Target, the transcriptional regulator SlyA: MEKPLLEMKRFGRKIHLIVEKLAKEQGIESMAGPQGQVLHIVACRAEDGKDTLIKDIEQELDISKSVASNLMKRMEKNGFIQLETSKTDKRAKYIRLTPQSQERMKKIRDFFDEMNRSILNGVSEQELLIFSQVMAKFYQNIESLENGGKDVKVI

Starting binder: SKRKKLEMFFVIFLLAQAIFDLANGDESSEEVASLYLFYLSEKYKGDPIVEKLKKIYKKIIKKKR

This is the structural model for those sequences.
């Protein structure tokens, strides 16, 4: 009797190690964590026509003013953002993406697009549909265990 | 397209796996999960599953700070 849920975990672990290795080789691991989250926040807000203040980073990341300030200093030193003081309110500092950070964000998108295409090579739409249906059934069964069961939740 | 939505589900599964590993003490999964979240959040902005996983990830890393 095979243990298919254990094989799924092993498969996911194997892919994660490959992602970690290739990300380091391409130099995009530096965009992981809080710095990448800041770039995403700034880019998404810019898409909506909104400026981003350091206070917005405090709220979005749920971090203190001092932690946010130190993070912004590191990102500015690394060339990923530029802090600009408002001409109308000298106490407001806006966060701007640099061309370097925009190029890095594109590199991350291209990396995952290429990797996903490679991993899914030869996998048909019908096979993907079957996979998604099976995963949905597993998810429903896990929810049933949570209702009557042990506390194994991520939170 | 239908295929692209199915491919998105596959990548979301990989993100969920990385978050699960992180929650169970695999520190190396933090970077991988962060990169997946970046990719999925940009490509599939507003997706309810991605947003739920993002919230779980944020809670895990907040406890570690």
């Amino acid at each position: 009797m095979e243990k298919p849920l254990l094989e799924m975990k092993r498969f996911g672990r194997k892919i994660h190690l490959i992602v970690e290795k290739l990300a380091k080789e391409q130099g995009i691991e530096s965009m992981a964590g809080p710095q990448g989250q800041v770039l995403h926040i700034v880019a998404c807000r810019a898409e909506d026509g909104k400026d981003t203040l350091i206070k917005d980073i405090e709220q979005e990341l749920d971090i203190s003013k001092s932690v946010a300030s130190n993070l912004m200093k590191r990102m500015e030193k690394n060339g990923f953002i530029q802090l600009e003081t408002s001409k109308t309110d000298k106490r407001a500092k806006y966060i701007r993406l640099t061309p370097q950070s925009q190029e890095r964000m594109k590199k991350i998108r291209d990396f995952f697009d290429e990797m996903n295409r490679s991993i899914l090579n030869g996998v048909s739409e019908q096979e993907l549909l079957i996979f998604s249906q099976v995963m949905a059934k597993f998810y429903q069964n896990i929810e049933s265990l949570e209702n009557g069961g042990k506390d194994v939740k991520v939170i | 397209s239908k295929r692209k939505k199915l491919e998105m589900f596959f990548v979301i599964f990989l993100l969920a796996q990385a978050i699960f590993d992180l929650a169970n003490g695999d520190e190396s999964s933090e970077e991988v999960a962060s990169l997946y979240l970046f990719y999925l959040s940009e490509k599939y902005k507003g997706d309810p599953i991605v947003e739920k996983l993002k919230k779980i990830y944020k809670k895990i890393i907040k406890k570690k700070r």

The site is mostly helical. Binder helix 1 runs past target F11, I15, H16 and the stretch from I119 to M135. Helix 2 lies against target A32, H40 and the stretch from M105 to D113, while helix 3 reaches target E60 and D62. All structures and binding outcomes here come from computation, and none is measured. Mutations always refer to binder residues.

Candidate 1 carries L6N, D26L and K63D. L6 rests against target E125, L128 and L129, D26 forms a salt bridge with target R13, and K63 has no lasting partner. Predicted binding stays about level with the start. N6 keeps both leucine contacts and hydrogen-bonds to target S132, while L26 and D63 make no stable contact. The new bonding may offset the lost bridge.

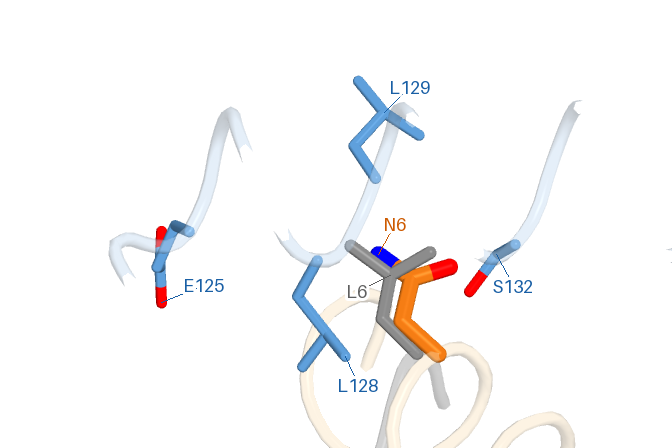
L6N near target E125, L128, L129 and S132, with the old side chain gray, the new one orange and target residues blue. Dashes in these pictures mark polar contacts in a single prediction; the description keeps to bonds found in a majority of the models.

Candidate 2 is K54M, in helix 3, where the lysine only grazes target H40. Modelled in complex, the variant seems no different as a binder. M54 settles against H40, but this extra nonpolar contact apparently adds little.

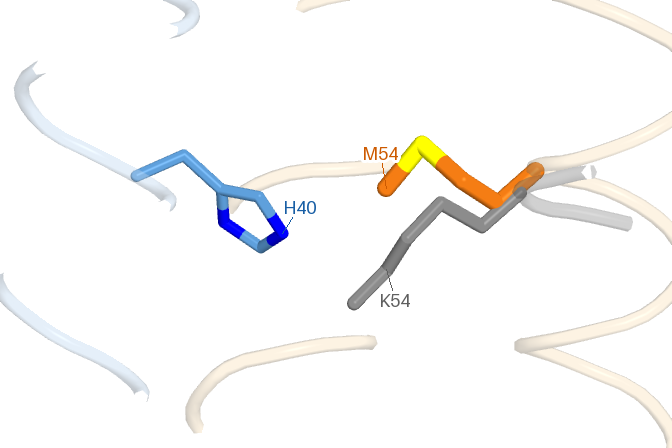
K54M beside target H40.

Candidate 3 combines F20I, L35M and K59E. F20 brushes target K9, L35 sits against target I108 and F112, and K59 has no regular contact. Computed binding stays about where it was. M35 keeps F112 but loses I108, and neither I20 nor E59 engages the target. A flexible, unbranched methionine seems an adequate substitute at 35.

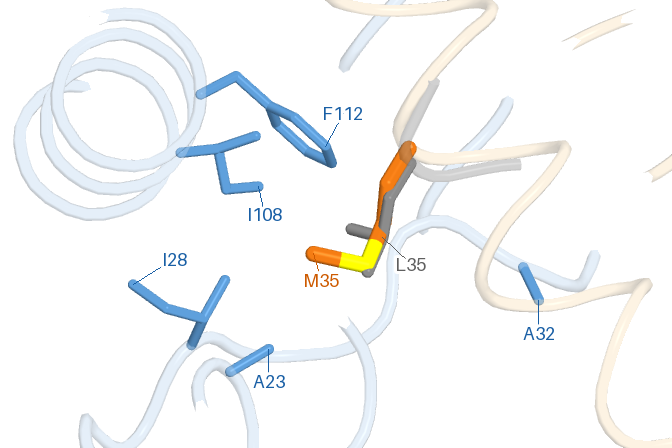
L35M with target A23, I28, A32, I108 and F112.

Candidate 4 is K2R, at the start of helix 1, where the lysine leans on target E125. With it in place, the binder is predicted to roughly match the running best. R2 touches the same glutamate, so one long cation simply stands in for another.

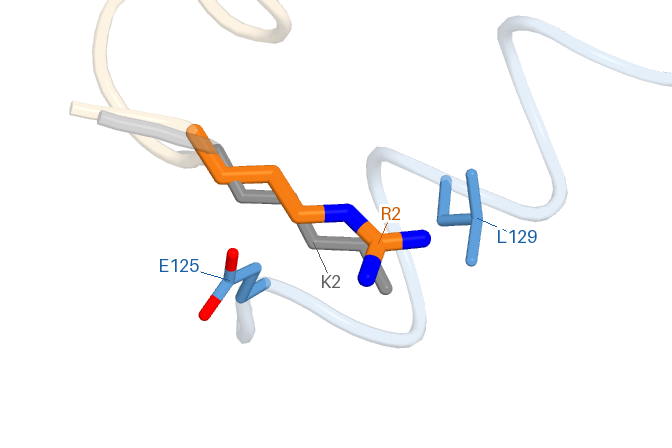
K2R near target E125 and L129.

For candidate 5, consider F38G, which removes a helix 2 ring lying against target H40, M105 and I108. It leaves predicted binding largely alone. G38 has only a backbone hydrogen bond to H40. The contacts do not explain why losing so much side chain costs so little.

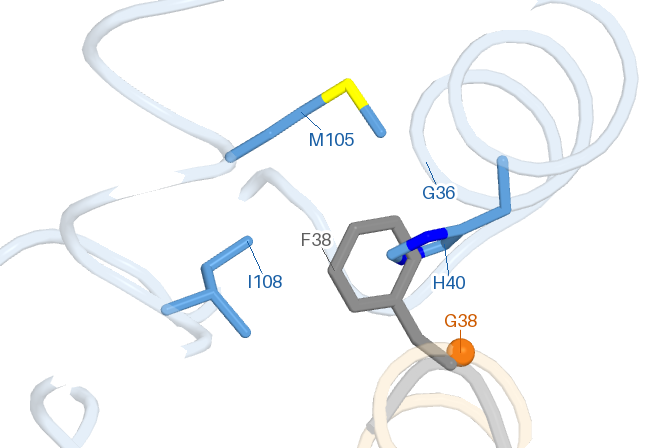
F38G with target G36, H40, M105 and I108.

Candidate 6 brings L6I, F10L and F13I to helix 1. L6 meets target E125, L128 and L129; F10 nestles among target F11, I119, L120 and F131; F13 touches target M8, F131 and M135. The modelled variant is a weaker binder, and the starting design remains the running best. I6 now meets L128 and S132, L10 keeps only F11, and I13 only M135. Binder R3 also loses its hydrogen bonds. The aliphatic replacements probably underfill this greasy surface, though the blame cannot be divided.

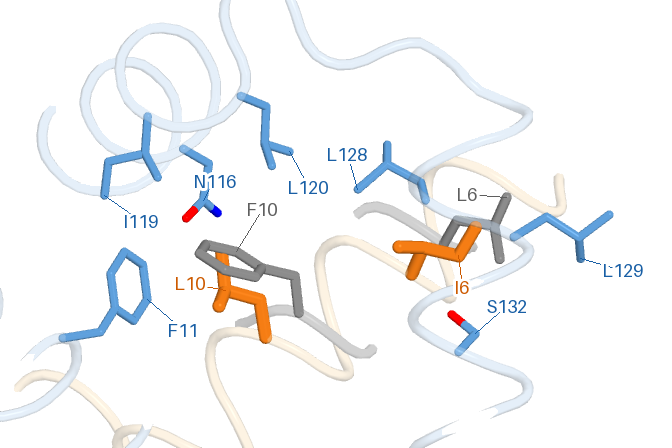
L6I and F10L with target F11, I119, L120, L128, L129 and S132.

Candidate 7 is Y39P. The tyrosine lies against target R109 and F112 and hydrogen-bonds to D113. Here predicted binding gets far worse, and no reliable bound arrangement emerges. Proline lacks the aromatic ring, the hydroxyl and the backbone NH, so it likely disrupts helix 2 as well as removing those contacts.

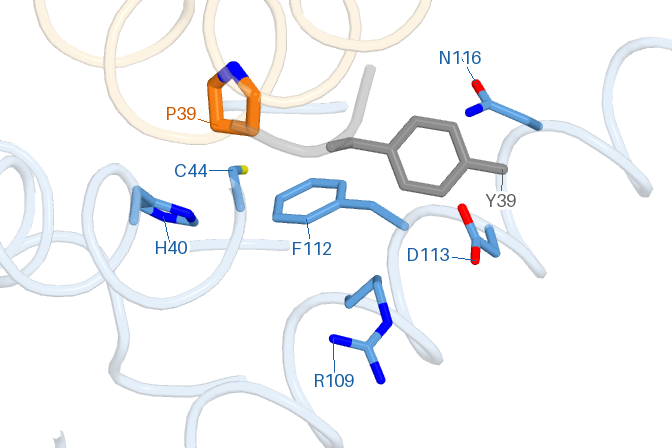
Y39P near target R109, F112 and D113.

Candidate 8 has F10M, D21Q and I56V. F10 occupies the patch at target F11, I119, L120 and F131, D21 skims target K9, R13 and H16, and I56 has no consistent partner. The binder is expected to perform about as well as the running best. M10 retains F11 and L120, Q21 hydrogen-bonds to H16, and V56 remains unengaged. Methionine's reach may preserve enough of the patch, or Q21 may compensate.

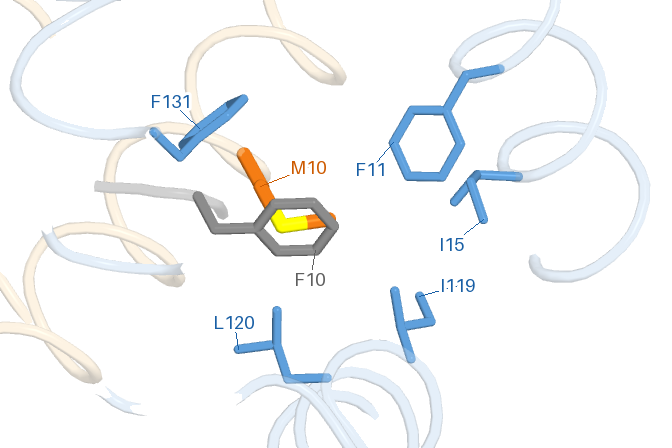
F10M with target F11, I15, I119, L120 and F131.

For candidate 9, consider R3K. The arginine hydrogen-bonds to the backbone of target V123, and its own backbone bonds to target E125. The swap worsens predicted binding. K3 holds no stable contact, and binder F9 slips from target F131 and M135. Since the charge is unchanged, the reach and bonding geometry of the guanidinium group probably matter.

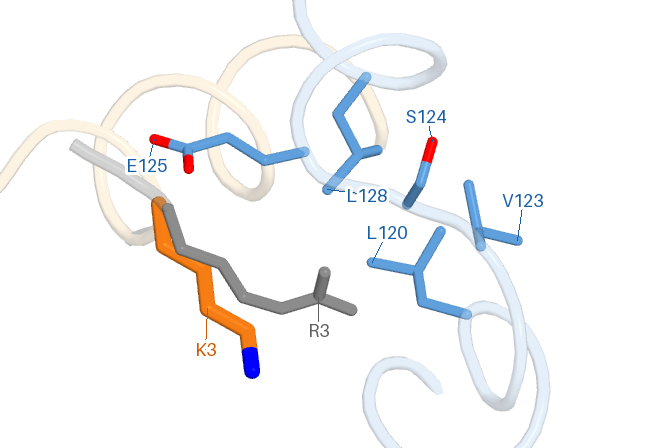
R3K near target L120, V123, E125 and L128.

Candidate 10 is F9E, replacing a helix 1 ring that touches target F131, S132 and M135. The modelled variant is a stronger binder and becomes the running best. E9 hydrogen-bonds to S132, and in helix 2, S34 gains contacts with target M31 and A32 while L35 reaches target I28. The ring's contacts come and go in earlier candidates, suggesting an edge position better suited to a polar group.

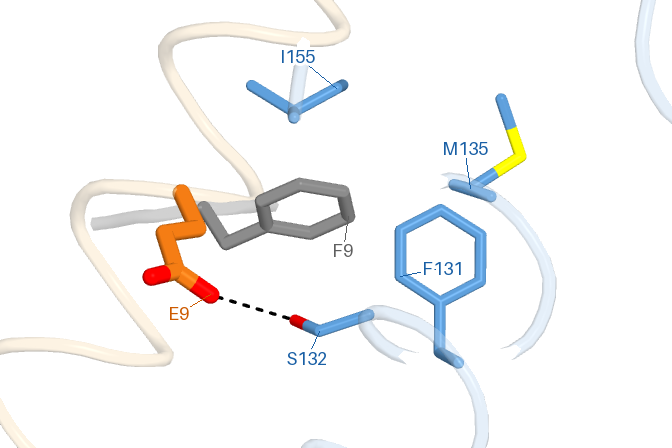
F9E with target F131, S132 and M135.

Candidate 11, built on F9E, is R3L. In this background R3 bonds to the target V123 backbone and rests against E125 and L128. Computed binding gets worse. L3 keeps only E125, and binder K2 loses its contact with that residue. As with lysine, the bond to V123 is gone, which supports a specific role for arginine.

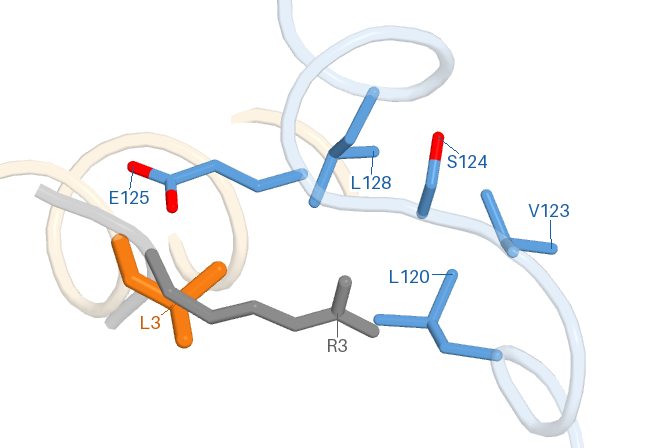
R3L near target V123, E125 and L128.

Candidate 12 is L35I, at a leucine now surrounded by target I28, S30, I108 and F112. With it in place, the binder is predicted to fall far below the running best. I35 keeps only F112, and neighbouring binder S34 loses target M31 and A32. Methionine also kept only F112 yet was tolerated in the earlier background, so the likelier problem is isoleucine's branching next to the backbone, which may shift how helix 2 sits.

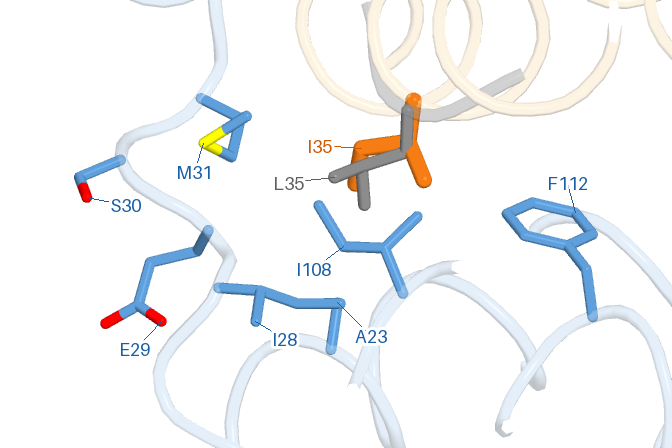
L35I with target I28, S30, M31, I108 and F112.

For candidate 13, consider E42R, in helix 2. The glutamate forms a salt bridge with target R109 but also sits close to the like-charged target E47. The reversal improves predicted binding and joins F9E in the running best. R42 bridges to E47, hydrogen-bonds to target H40 and lies against H40 and M105. Turning repulsion into attraction, with added packing, plausibly outweighs the lost R109 bridge.

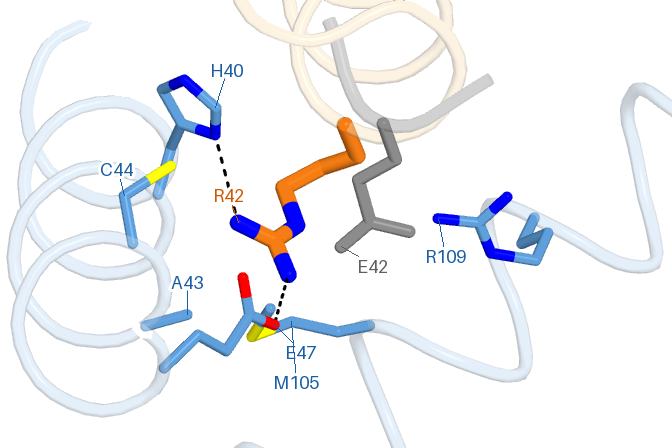
E42R with target H40, E47, M105 and R109.

Candidate 14 combines K2R, V11T and Q17L in helix 1. K2 leans on target E125, V11 grazes target N116, and Q17 touches target G12 and H16 while bonding to the target K9 backbone. This variant is modelled as a stronger binder, so all three mutations are carried forward. R2 forms a salt bridge with E125, the T11 hydroxyl bonds to N116, and L17 only skims G12 and H16. The new polar pairings may account for the gain, but K2R alone was neutral earlier and the other mutations are not tested separately.

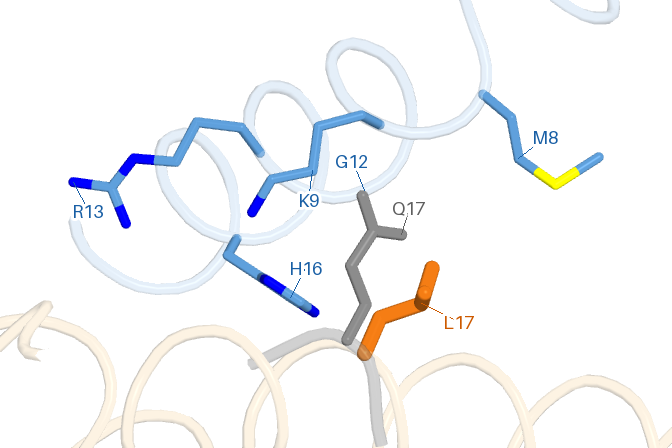
Q17L near target K9, G12 and H16.

Candidate 15 is K63R, at a helix 3 lysine with no regular target partner. Predicted binding stays about where it was. R63 finds no partner either, as expected for a conservative swap off the interface.

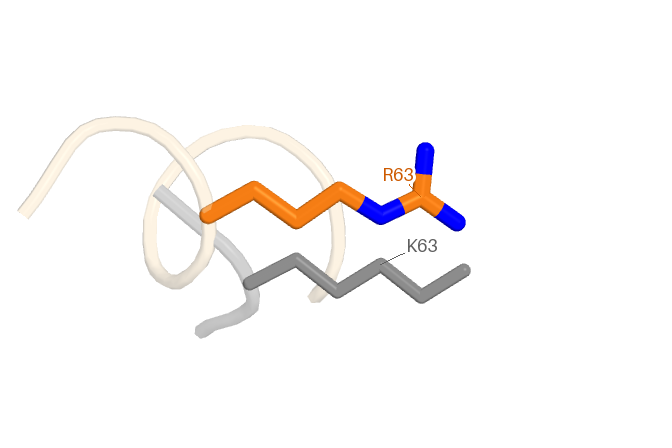
K63R, with no target residue close enough to draw.

Candidate 16 carries R2Y, E9D and R42Q. R2 bridges to target E125, E9 now only brushes target S132, and R42 engages target H40 and E47. The binder is predicted to underperform the running best. Y2 touches E125 without a salt bridge, D9 hydrogen-bonds to S132, and Q42 merely grazes target A43, C44 and E47. Binder D26 also loses its bridge to target R13. The missing charge pairs are the likely cost.

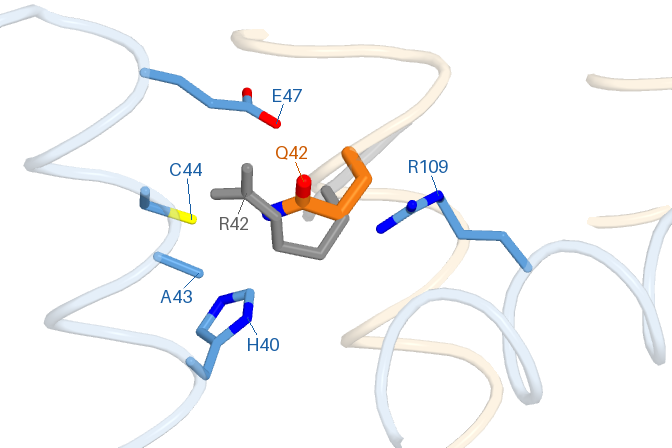
R42Q with target H40, A43, C44 and E47.

For candidate 17, consider R2K, D21S and F38N. R2 pairs with target E125, D21 lightly touches target R13 and H16, and F38 covers target G36, H40, M105 and I108. Together they worsen predicted binding. K2 shifts to target L129, S21 has no lasting contact, N38 keeps only H40, and binder T11 loses its bond to target N116. Glycine was tolerated at 38 earlier, so the missing ring is a doubtful sole cause; the lost polar pairings may contribute.

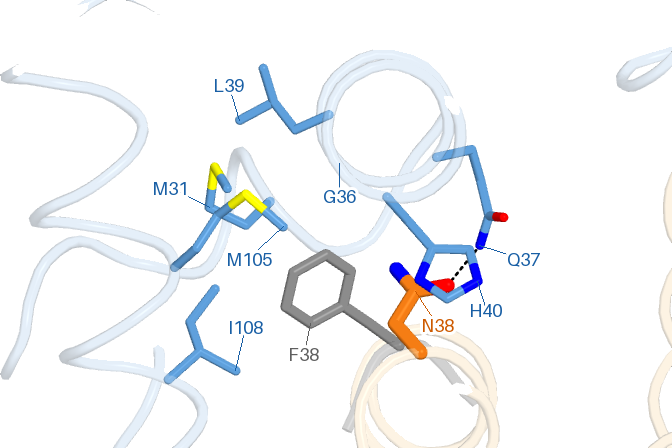
F38N with target G36, H40, M105 and I108.

Candidate 18 has T11E, F13I and R42Q. T11 bonds to target N116, F13 rests on target F131, and R42 holds target H40 and E47. In the modelled complex, this variant is a weaker binder. E11 keeps the N116 bond, I13 touches F131 and target M135, and Q42 keeps H40 but cannot form the E47 salt bridge. That loss is a reasonable suspect, although F13I also appears in another weaker candidate.

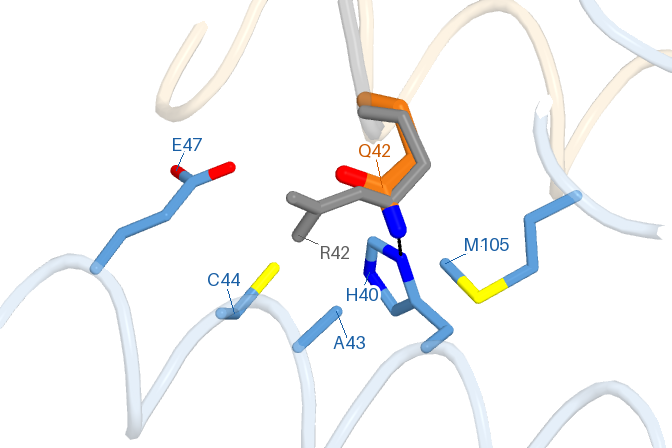
R42Q near target H40, E47 and M105.

Candidate 19 is E31P, early in helix 2, where the glutamate touches target A32 and lies near the like-charged target E20. Computed binding stays about the same, and the mutation is not kept. P31 only brushes A32. Proline is generally easier to accommodate near a helix start than mid-helix, and relief of repulsion may balance the reduced contact.

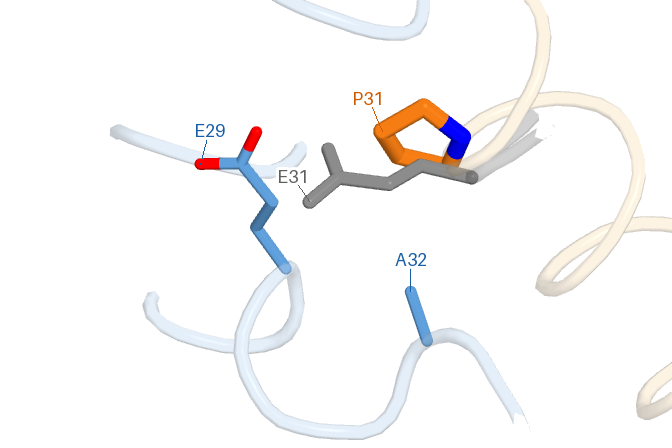
E31P near target E29 and A32.

The overall best is candidate 14, which differs from the start by K2R, F9E, V11T, Q17L and E42R. It is predicted to bind far better than the starting design, with a confidently modelled interface.

Final binder: SRRKKLEMEFTIFLLALAIFDLANGDESSEEVASLYLFYLSRKYKGDPIVEKLKKIYKKIIKKKR

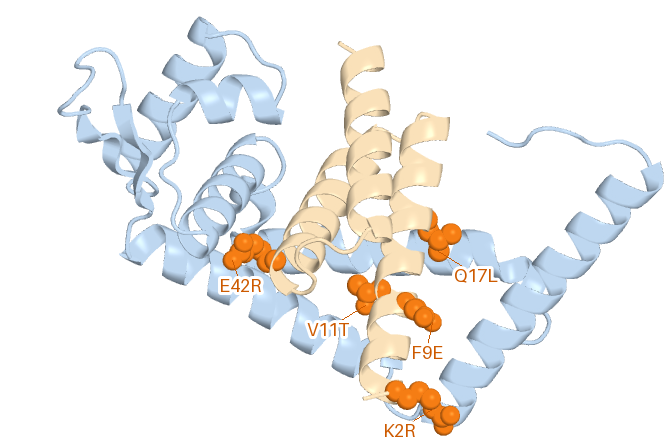
The whole final complex, with the target pale blue, the binder pale orange and the side chains changed from the start as orange spheres.

Against SlyA, the predictions favor hydrophobic packing by helices 1 and 2, bordered by well-matched polar groups. In helix 1 they favor arginine at 3, bonding to the target V123 backbone, and glutamate over phenylalanine at 9. Phenylalanines at 10 and 13 cover the patch at target F11, I119, L120 and F131, with methionine tolerated at 10. Arginine at 2, facing target E125, and threonine at 11, facing target N116, are supported only as a group with L17.

In helix 2 they favor leucine, or perhaps methionine, at 35 and tyrosine at 39, both against target F112, and arginine at 42 to pair with target H40 and E47. Binder positions 31, 38, 54 and 63 each accept a substitution with little predicted effect. The changes to avoid are lysine or leucine at 3, isoleucine at 35, proline at 39 and, less certainly, shrinking both helix 1 phenylalanines together or removing the positive charge at 42.